# Mutating an antibody Fv against glycine cleavage system H protein

The target is glycine cleavage system H protein from Byssochlamys spectabilis: MSSFVRAARPFASRVLSQTLPRSTCVPRFAPVRFPRGSVRSFSQSPFLQVKKYTESHEWVELDDKGVATIGISEYAANSLGDVVYVELPTPDLEVAANEPIGAVESVKSASDVLSPVSGRVIEANSVLDDSAKTINASPEGDGWIAKVEVSDASELDSLLDAQAYKDLVGEAEDH

The starting Fv, numbered sequentially along each chain: VH: QVQLVETGGGLVQPGGSLRLSCEASEIFIGGEYMTWVRQAPGKGLEWVSLITLQGRSHLSDSLKGRFTVSRDNSKNTMNLEMNSLRAGDTAVYYCARLVRGKRRRIDVWGQGTTVTVSS VL: AIQLTQSPSSLSASVGDRVTITCQATHDIKSKLNWYQQKPGKAPKLLIYDASTLQTGVPSRFSGSGFGTTFTFTISSLQPEDIATYFCHQSRYRQLIFGPGTKVEIK

Modelled complex:
């Protein structure tokens, strides 16, 4: 039920050594290529926030202002069970990629939250001080943990996209 | 009841190394958040490091690269390895327990061990 | 980064006096502030946590209050054994940050 930690460790170096071809696709909606002047919002898939994942089960979304929102994946939240405490980062904390930024504790276990990116913490989700179960209810939405002003947006290029992460999690479940 | 005992302090020259050890009794150290806090002569308290339940270490930014914290659950000890010591590292070093959860606090302190870095 | 300040930095009072120490935080830490006593030559000792909760075994003459950024520690009737330095400590965020301390002496 909770192979969460073990699955993350064996693959850390693999994530760092891989560069996805789509890493040339800038999250800022690379130079507008609207062929017919259509402003239809359904161009949203290439220009929406692109969620990336780590092998240690963190997610990150970078906005167009260089601010990354960070949390734990639904898989990680489910593996922990009922969350009772979240250790939030201090505002203005400087972190490097793969450094601990916080922790999530359940009744039975605890897991560090590693920053997917290097940068400075500009906000921690204060809702989690009093409502840690928000992590379980909306781990990849309202249960975000920190916002980081990124120092090197290219670090996202080596992270897993949603499909690659889904494959990683499915492989772990087969064991 | 719960006791933490630090050892390994002493006089060392600048550039030298020391290893501090904290032995816990009446608690299992692997189930706790454990921390090192230091106090220079006549100064306030300064956080040095934290070791989490998973055994991951976190050091204050000014000490990264010089200090390493580790835990040995079989000996019920936490260790602080200090390298490239400087005069500014002269302090009493306390081992302490950080209570987990919403009401985080340091509820148990060791007696401290003194490190003096002097030429 | 979050910082704590304390005032006064030192004080002298007579036995029986009411003593008040203030801790200020640069960021909202809600109720997550603790108070420690350190007697000369000794390790710190926890007195109050979560702004106002007395640690087990601590005399009732010690109290704390506050929320957000301003916190107060009070000794209602100073005793000779209360000679010490008192430190505040924020516990809302991961980094353990202490105030600079307030030295309390008897006249």
């Amino acid at each position: 039920m909770s192979s969460f930690v073990r699955a993350a460790r064996p693959f850390a170096s693999r994530v760092l050594s891989q560069t996805l071809p789509r890493s040339t696709c800038v999250p800022r909606f690379a130079p507008v290529r609207f062929p017919r002047g259509s402003v239809r919002s359904f161009s949203q898939s290439p220009f929406l926030q692109v969620k990336k994942y780590t092998e240690s089960h963190e997610w990150v979304e970078l906005d167009d202002k260089g601010v990354a929102t960070i949390g734990i994946s639904e898989y990680a939240a489910n593996s922990l069970g009922d969350v009772v405490y979240v250790e939030l980062p201090t505002p203005d904390l400087e972190v490097a990629a793969n450094e601990p930024i916080g922790a999530v504790e359940s009744v039975k276990s605890a897991s560090d939250v590693l920053s997917p990116v290097s940068g400075r913490v500009i906000e921690a989700n204060s809702v989690l001080d009093d409502s840690a179960k928000t992590i379980n209810a909306s781990p990849e939405g309202d249960g975000w943990i920190a916002k980081v002003e990124v120092s090197d947006a290219s670090e996202l290029d080596s992270l897993l996209d949603a499909q690659a992460y889904k494959d990683l999690v499915g492989e772990a479940e087969d064991h | 009841q719960v006791q933490l005992v630090e050892t390994g302090g002493g006089l060392v020259q600048p550039g030298g190394s020391l290893r501090l050890s904290c032995e816990a009794s009446e608690i299992f150290i692997g189930g706790e958040y454990m921390t090192w806090v230091r106090q220079a002569p006549g100064k306030g308290l300064e956080w040095v490091s934290l070791i989490t339940l998973q055994g991951r270490s976190h050091l204050s930014d000014s000490l990264k690269g010089r200090f390493t914290v580790s835990r040995d659950n079989s000996k019920n000890t936490m260790n602080l390895e200090m390298n490239s010591l400087r005069a500014g590292d002269t302090a009493v070093y306390y081992c302490a327990r950080l209570v987990r959860g919403k009401r985080r606090r340091i509820d148990v302190w060791g007696q401290g061990t003194t490190v003096t870095v002097s030429s | 980064a979050i910082q704590l300040t304390q005032s006064p930095s030192s004080l002298s009072a007579s036995v029986g006096d009411r003593v008040t120490i203030t801790c200020q935080a640069t960021h909202d830490i809600k109720s997550k502030l603790n108070w420690y006593q350190q007697k000369p030559g000794k390790a710190p000792k926890l007195l109050i946590y979560d702004a106002s909760t007395l640690q087990t075994g601590v005399p009732s003459r010690f109290s704390g209050s506050g929320f957000g950024t301003t916190f107060t520690f009070t000794i209602s009737s100073l005793q000779p054994e209360d000679i010490a330095t008192y430190f505040c400590h924020q516990s809302r965020y991961r980094q353990l940050i202490f105030g600079p301390g307030t030295k309390v002496e008897i006249k």

All structures and binding effects here come from computation, not measurement.

## Heavy-chain Gln54 to Lys and Arg100 to Ser, light-chain Arg94 to Tyr

These mutations are predicted to leave the binder holding the target less tightly. No reliable pose emerges, and the starting design remains the running best. Arg94 has the most to lose, since tyrosine cannot replace its salt bridges to target Glu87 and Asp112. But Gln54 also hydrogen-bonds to the target's Ala110 backbone and Arg100 grazes target Glu105, so the blame can't be assigned.

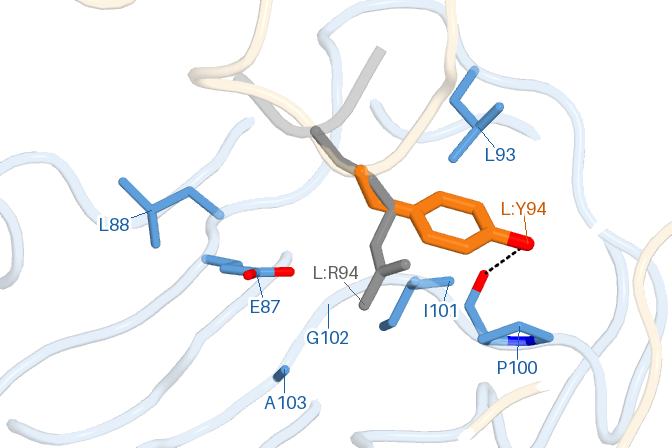
Light-chain Arg94 to Tyr near target Glu87, Leu88 and Gly102, with the old side chain gray, the new one orange and target residues blue. Each close-up shows one of several predicted models, with close polar atoms joined by dashes; the text goes by what most predictions agree on, which may be fewer bonds.

## Light-chain His27 to Trp

Relative to the running best, this variant is expected to bind about the same. Both rings rest against target Pro91, so the larger one apparently adds little. His27 stays.

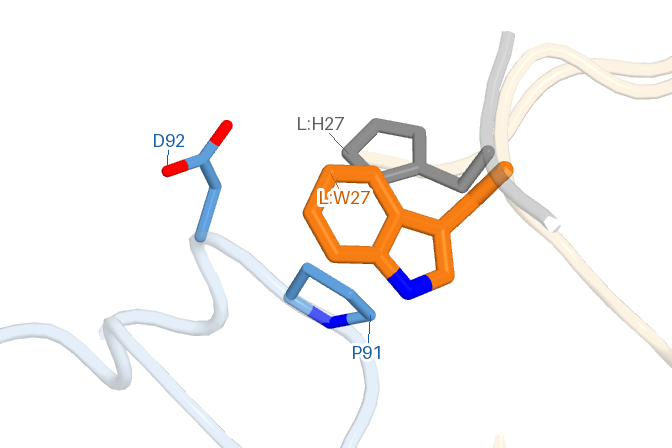
Light-chain His27 to Trp beside target Pro91 and Asp92.

## Heavy-chain Gln54 to Phe

Basically, phenylalanine pushes predicted binding downward. Glutamine packs against target Ala110 and hydrogen-bonds to its backbone, a bond that a phenyl ring cannot supply. The variant finds no dependable pose and is dropped.

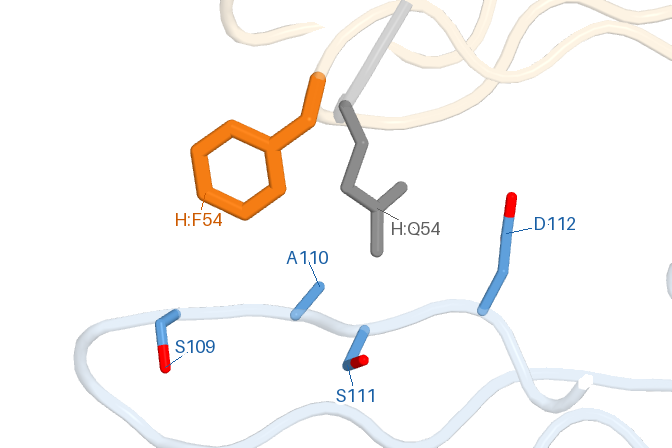
Heavy-chain Gln54 to Phe, overlaid on the earlier pose near target Ala110 and Ser111.

## Light-chain Arg92 to Lys

Lysine leaves the binder gripping much more tightly in the prediction, and this becomes the running best. The CDR-L3 salt bridge to target Asp129 survives, though arginine's packing there goes. Heavy-chain Gly101 gains a backbone hydrogen bond to target Glu105, while light-chain Tyr93 and Arg94 lose touch with target Leu88 and Gly102, respectively. These shifts don't explain so large a gain.

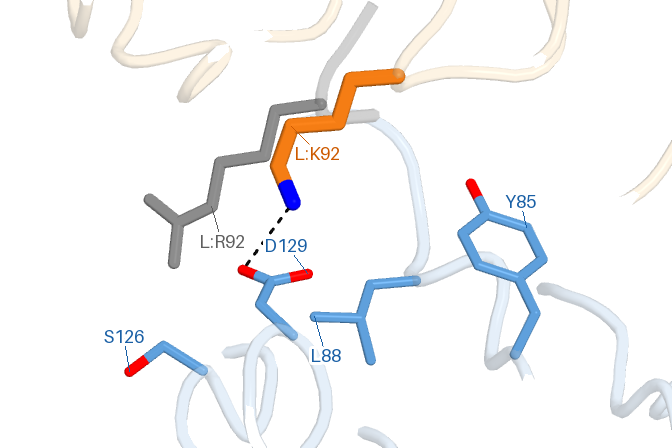
Light-chain Arg92 to Lys beside target Asp129.

## Heavy-chain Tyr33 to Asp

Against the running best, aspartate is predicted to bind far worse. This CDR-H1 tyrosine hydrogen-bonds to target Glu105. Aspartate is shorter and brings a like charge toward that glutamate, which may be why no convincing pose forms. Tyr33 stays.

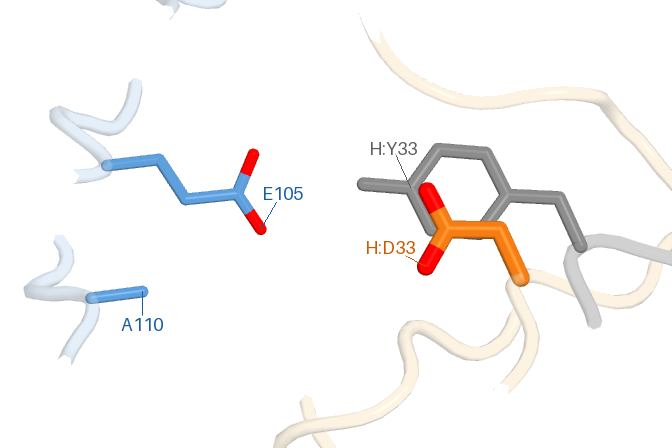
Heavy-chain Tyr33 to Asp near target Glu105 and Ala110.

## Light-chain Tyr93 to Asn

Asparagine moves computed binding upward and joins Lys92 in the running best. Tyrosine lies along the target's Pro89, Thr90 and Pro91 loop, whereas asparagine packs against target Glu87. Light-chain Arg94 adds a backbone hydrogen bond to Glu87, and heavy-chain His58 gains a hydrogen bond to target Asp112, although heavy-chain Arg100 loses one to target Ser106. The benefit may come from this resettling.

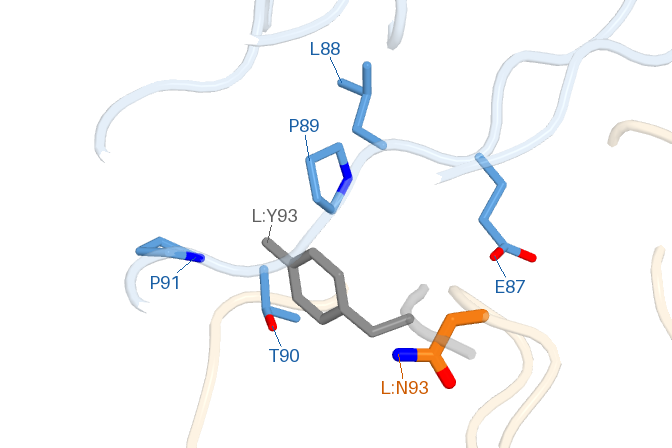
Light-chain Tyr93 to Asn beside target Glu87 through Pro91.

## Heavy-chain His58 to Ser

Serine is predicted to leave the binder far weaker. Histidine reaches from CDR-H2 to pack on target Pro100 and hydrogen-bond to target Asp112, while serine keeps no stable contact. In this background, nothing seems to make up for the lost reach, and the variant is set aside.

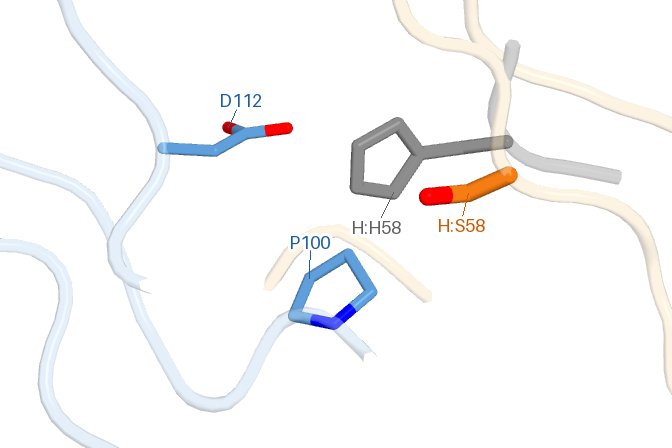
Heavy-chain His58 to Ser near target Pro100 and Asp112.

## Heavy-chain His58 to Tyr and Arg100 to Asn, light-chain Arg94 to His

Compared with the running best, this trio is expected to bind far worse. The Fv adopts a different pose. His94 meets target Tyr85 and Glu105 in place of arginine's salt bridges, Tyr58 leaves target Pro100 and Asp112, and Asn100 lacks arginine's hydrogen bond to the target's Val107 backbone. Losing positive charge against an acidic surface plausibly contributes. None is kept.

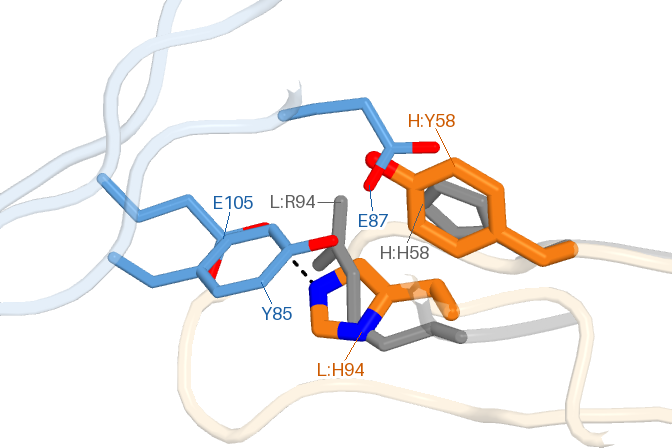
Light-chain Arg94 to His and heavy-chain His58 to Tyr near target Tyr85, Glu87 and Glu105, with the old binder overlaid on the new pose.

## Heavy-chain Gln54 to Met

Methionine sends predicted binding sharply downward, with no reliable pose. It is close to glutamine in size but cannot donate the hydrogen bond to the target's Ala110 backbone. Together with the phenylalanine result, that suggests polarity matters here. Gln54 stays.

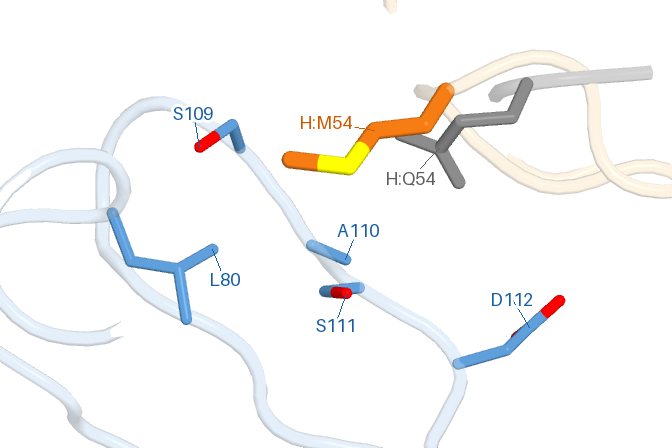
Heavy-chain Gln54 to Met near target Ser109 through Asp112.

## Heavy-chain Tyr33 to Leu and His58 to Arg, light-chain Lys30 to His

This combination leaves modelled binding much weaker and is discarded. Leucine cannot make Tyr33's hydrogen bond to target Glu105, His58's fit against target Pro100 and Asp112 is altered, and position 30 loses most of its charge beside target Asp129. Without a trustworthy pose, these effects can't be separated.

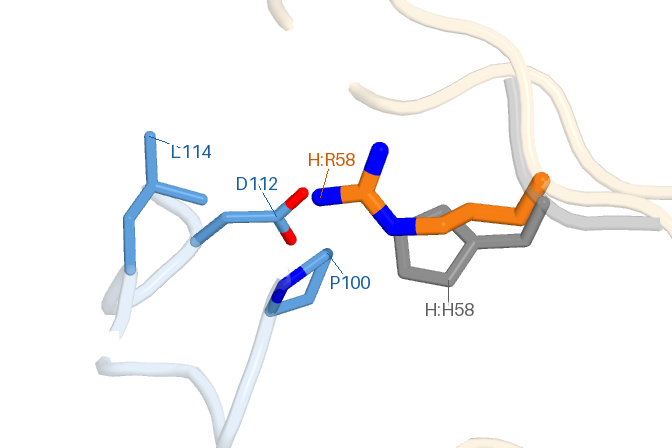
Heavy-chain His58 to Arg, overlaid on the earlier pose near target Pro100, Asp112 and Leu114.

## Heavy-chain Arg100 to Tyr and Lys102 to Asp, light-chain Lys30 to His

Relative to the running best, this variant is computed to bind far worse. Originally, Arg100 hydrogen-bonds to the target's Val107 backbone, Lys102 brushes target Val84 and Tyr85, and Lys30 lies against target Asp129. Every mutation makes the binder less positive, a plausible reason that no clear pose forms. None carries forward.

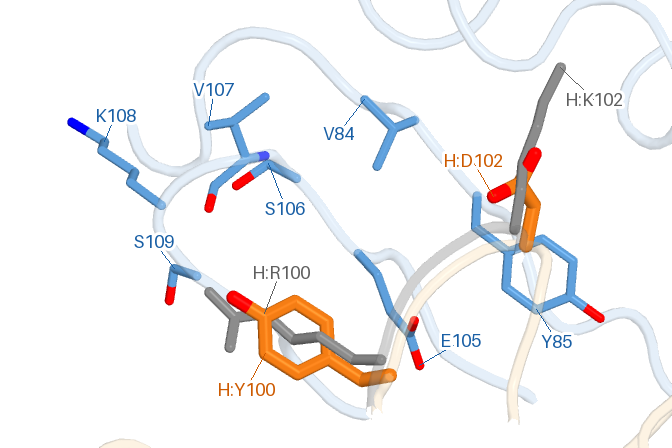
Heavy-chain Arg100 to Tyr and Lys102 to Asp, overlaid on the earlier pose near target Val84, Tyr85 and Val107.

## Heavy-chain Arg56 to Ser and Gly101 to Leu, light-chain Lys32 to Tyr

Together, these push predicted binding a long way down. Ser56 gives up arginine's salt bridge to target Asp112 and its packing on target Leu114. Leu101 only grazes target Val84, without glycine's backbone bond to target Glu105, while Tyr32 packs on target Tyr85 as lysine does. Heavy-chain Arg104 also loses its bridge to target Glu87. The lost charge pairs may be responsible, and the running best stands.

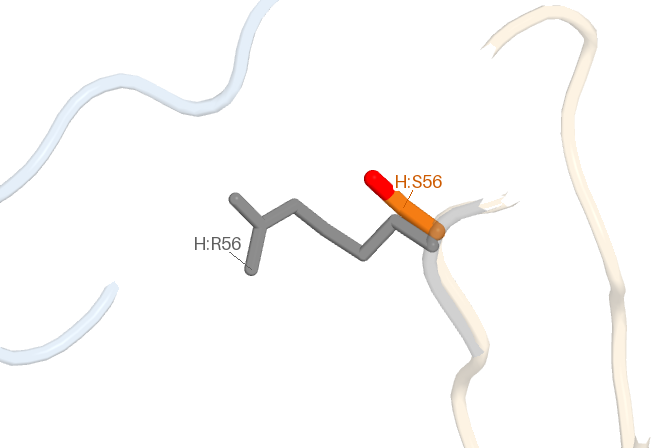
Heavy-chain Arg56 to Ser, with the old binder overlaid on the new pose and no target residue close enough to draw.

## Heavy-chain Arg104 to Asn

Asparagine is expected to leave the binder holding on far less tightly. This CDR-H3 arginine packs on target Tyr85 and bridges target Glu87 and Glu105. A short, neutral amide presumably lacks the reach and charge for that, and no firm pose results. Arg104 stays.

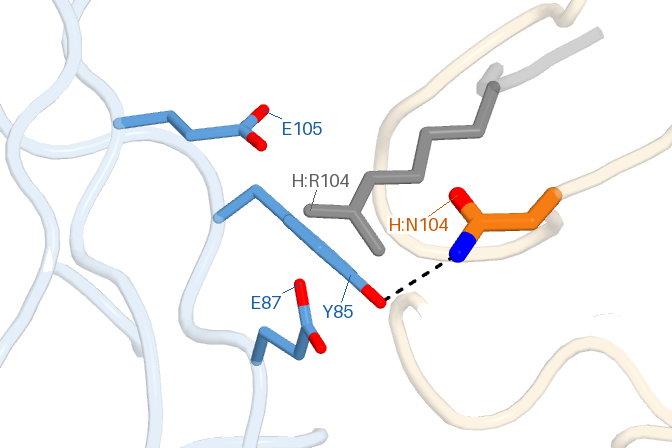
Heavy-chain Arg104 to Asn near target Tyr85, Glu87 and Glu105.

## Heavy-chain Tyr33 to Trp

Next to the running best, tryptophan is predicted to bind far worse, with no credible pose. Tyrosine packs on and hydrogen-bonds to target Glu105. Tryptophan is bulkier and places its donor differently, so aromatic character alone seems insufficient. It is dropped.

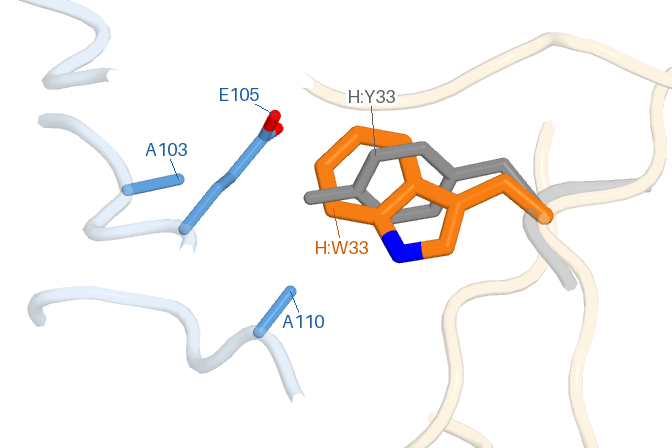
Heavy-chain Tyr33 to Trp, overlaid on the earlier pose near target Ala103, Glu105 and Ala110.

## Heavy-chain Tyr33 to Arg, Thr52 to Asp and Arg104 to Tyr

This set drives computed binding steeply downward and is not kept. No reliable pose forms. Arg33 might suit target Glu105, tyrosine's partner, but Tyr104 cannot form arginine's salt bridges, and Asp52 puts an acid where threonine skims target Asp112. Any of them could be at fault.

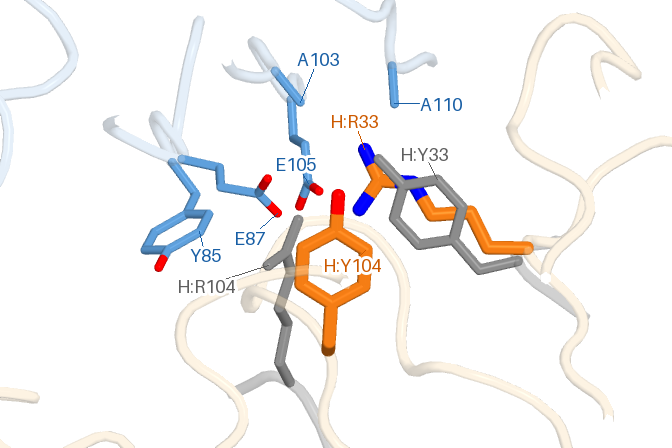
Heavy-chain Tyr33 to Arg and Arg104 to Tyr, overlaid on the earlier pose near target Tyr85, Glu87 and Glu105.

## Heavy-chain His58 to Ser and Gly101 to Leu, light-chain Asn93 to Tyr

These mutations leave the binder predicted to bind more tightly, making a new running best. Leu101 packs on target Val84 and Glu105 while keeping the backbone bond to Glu105. Tyr93 returns from target Glu87 to the Pro89 to Pro91 loop. Ser58 only brushes target Pro100, but heavy-chain Thr52 now hydrogen-bonds to target Asp112, perhaps covering for histidine. Heavy-chain Tyr33 lets go of Glu105, and heavy-chain Gln54 loses its bond to target Ala110.

Ser58 alone and Leu101 in other company both fare badly, and Tyr93 undoes an earlier gain, so the credit belongs to the combination.

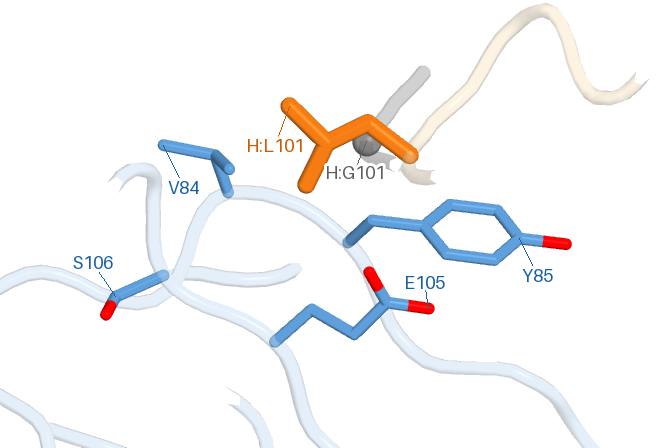
Heavy-chain Gly101 to Leu near target Val84, Tyr85 and Glu105.

## The overall best and what the target favors

That last variant is the overall best: VH: QVQLVETGGGLVQPGGSLRLSCEASEIFIGGEYMTWVRQAPGKGLEWVSLITLQGRSSLSDSLKGRFTVSRDNSKNTMNLEMNSLRAGDTAVYYCARLVRLKRRRIDVWGQGTTVTVSS VL: AIQLTQSPSSLSASVGDRVTITCQATHDIKSKLNWYQQKPGKAPKLLIYDASTLQTGVPSRFSGSGFGTTFTFTISSLQPEDIATYFCHQSKYRQLIFGPGTKVEIK

It carries heavy-chain Ser58 and Leu101 and light-chain Lys92, and is predicted to bind far better than the start, with a confidently modelled interface.

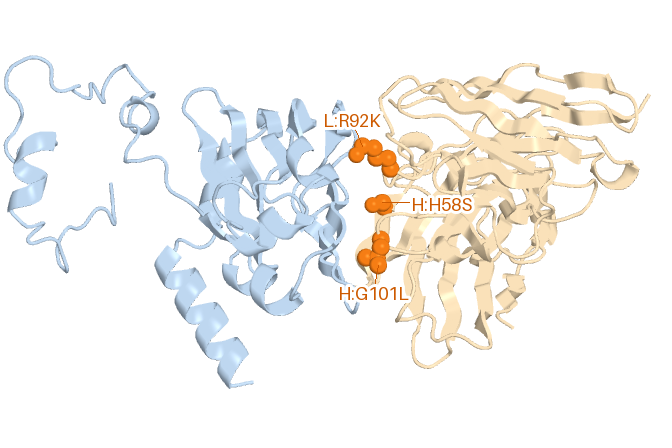
The final complex, with the target pale blue, the binder pale orange and side chains that differ from the start as orange spheres.

The predictions favor long, positive side chains facing the target's acids. Heavy-chain Arg104 pairs with Glu87 and Glu105, heavy-chain Arg100 with Glu105, light-chain Arg94 with Glu87 and Asp112, and light-chain Lys92 with Asp129. Single mutations support Arg104 and Lys92, while the evidence for the others comes from contacts and combined changes.

Around those charges, the predictions favor polar heavy-chain Gln54 and Thr52 near target Asp112, and tyrosine at heavy-chain 33, even though its Glu105 contact is absent at the end. Heavy-chain Leu101 against target Val84 and light-chain Tyr93 along the proline-rich loop supply packing, but their value, like that of heavy-chain Ser58, depends on context.

Avoid stripping positive charge from the interface, adding acids beside the target's own, putting hydrophobic residues at heavy-chain 54, or shrinking heavy-chain His58 on its own.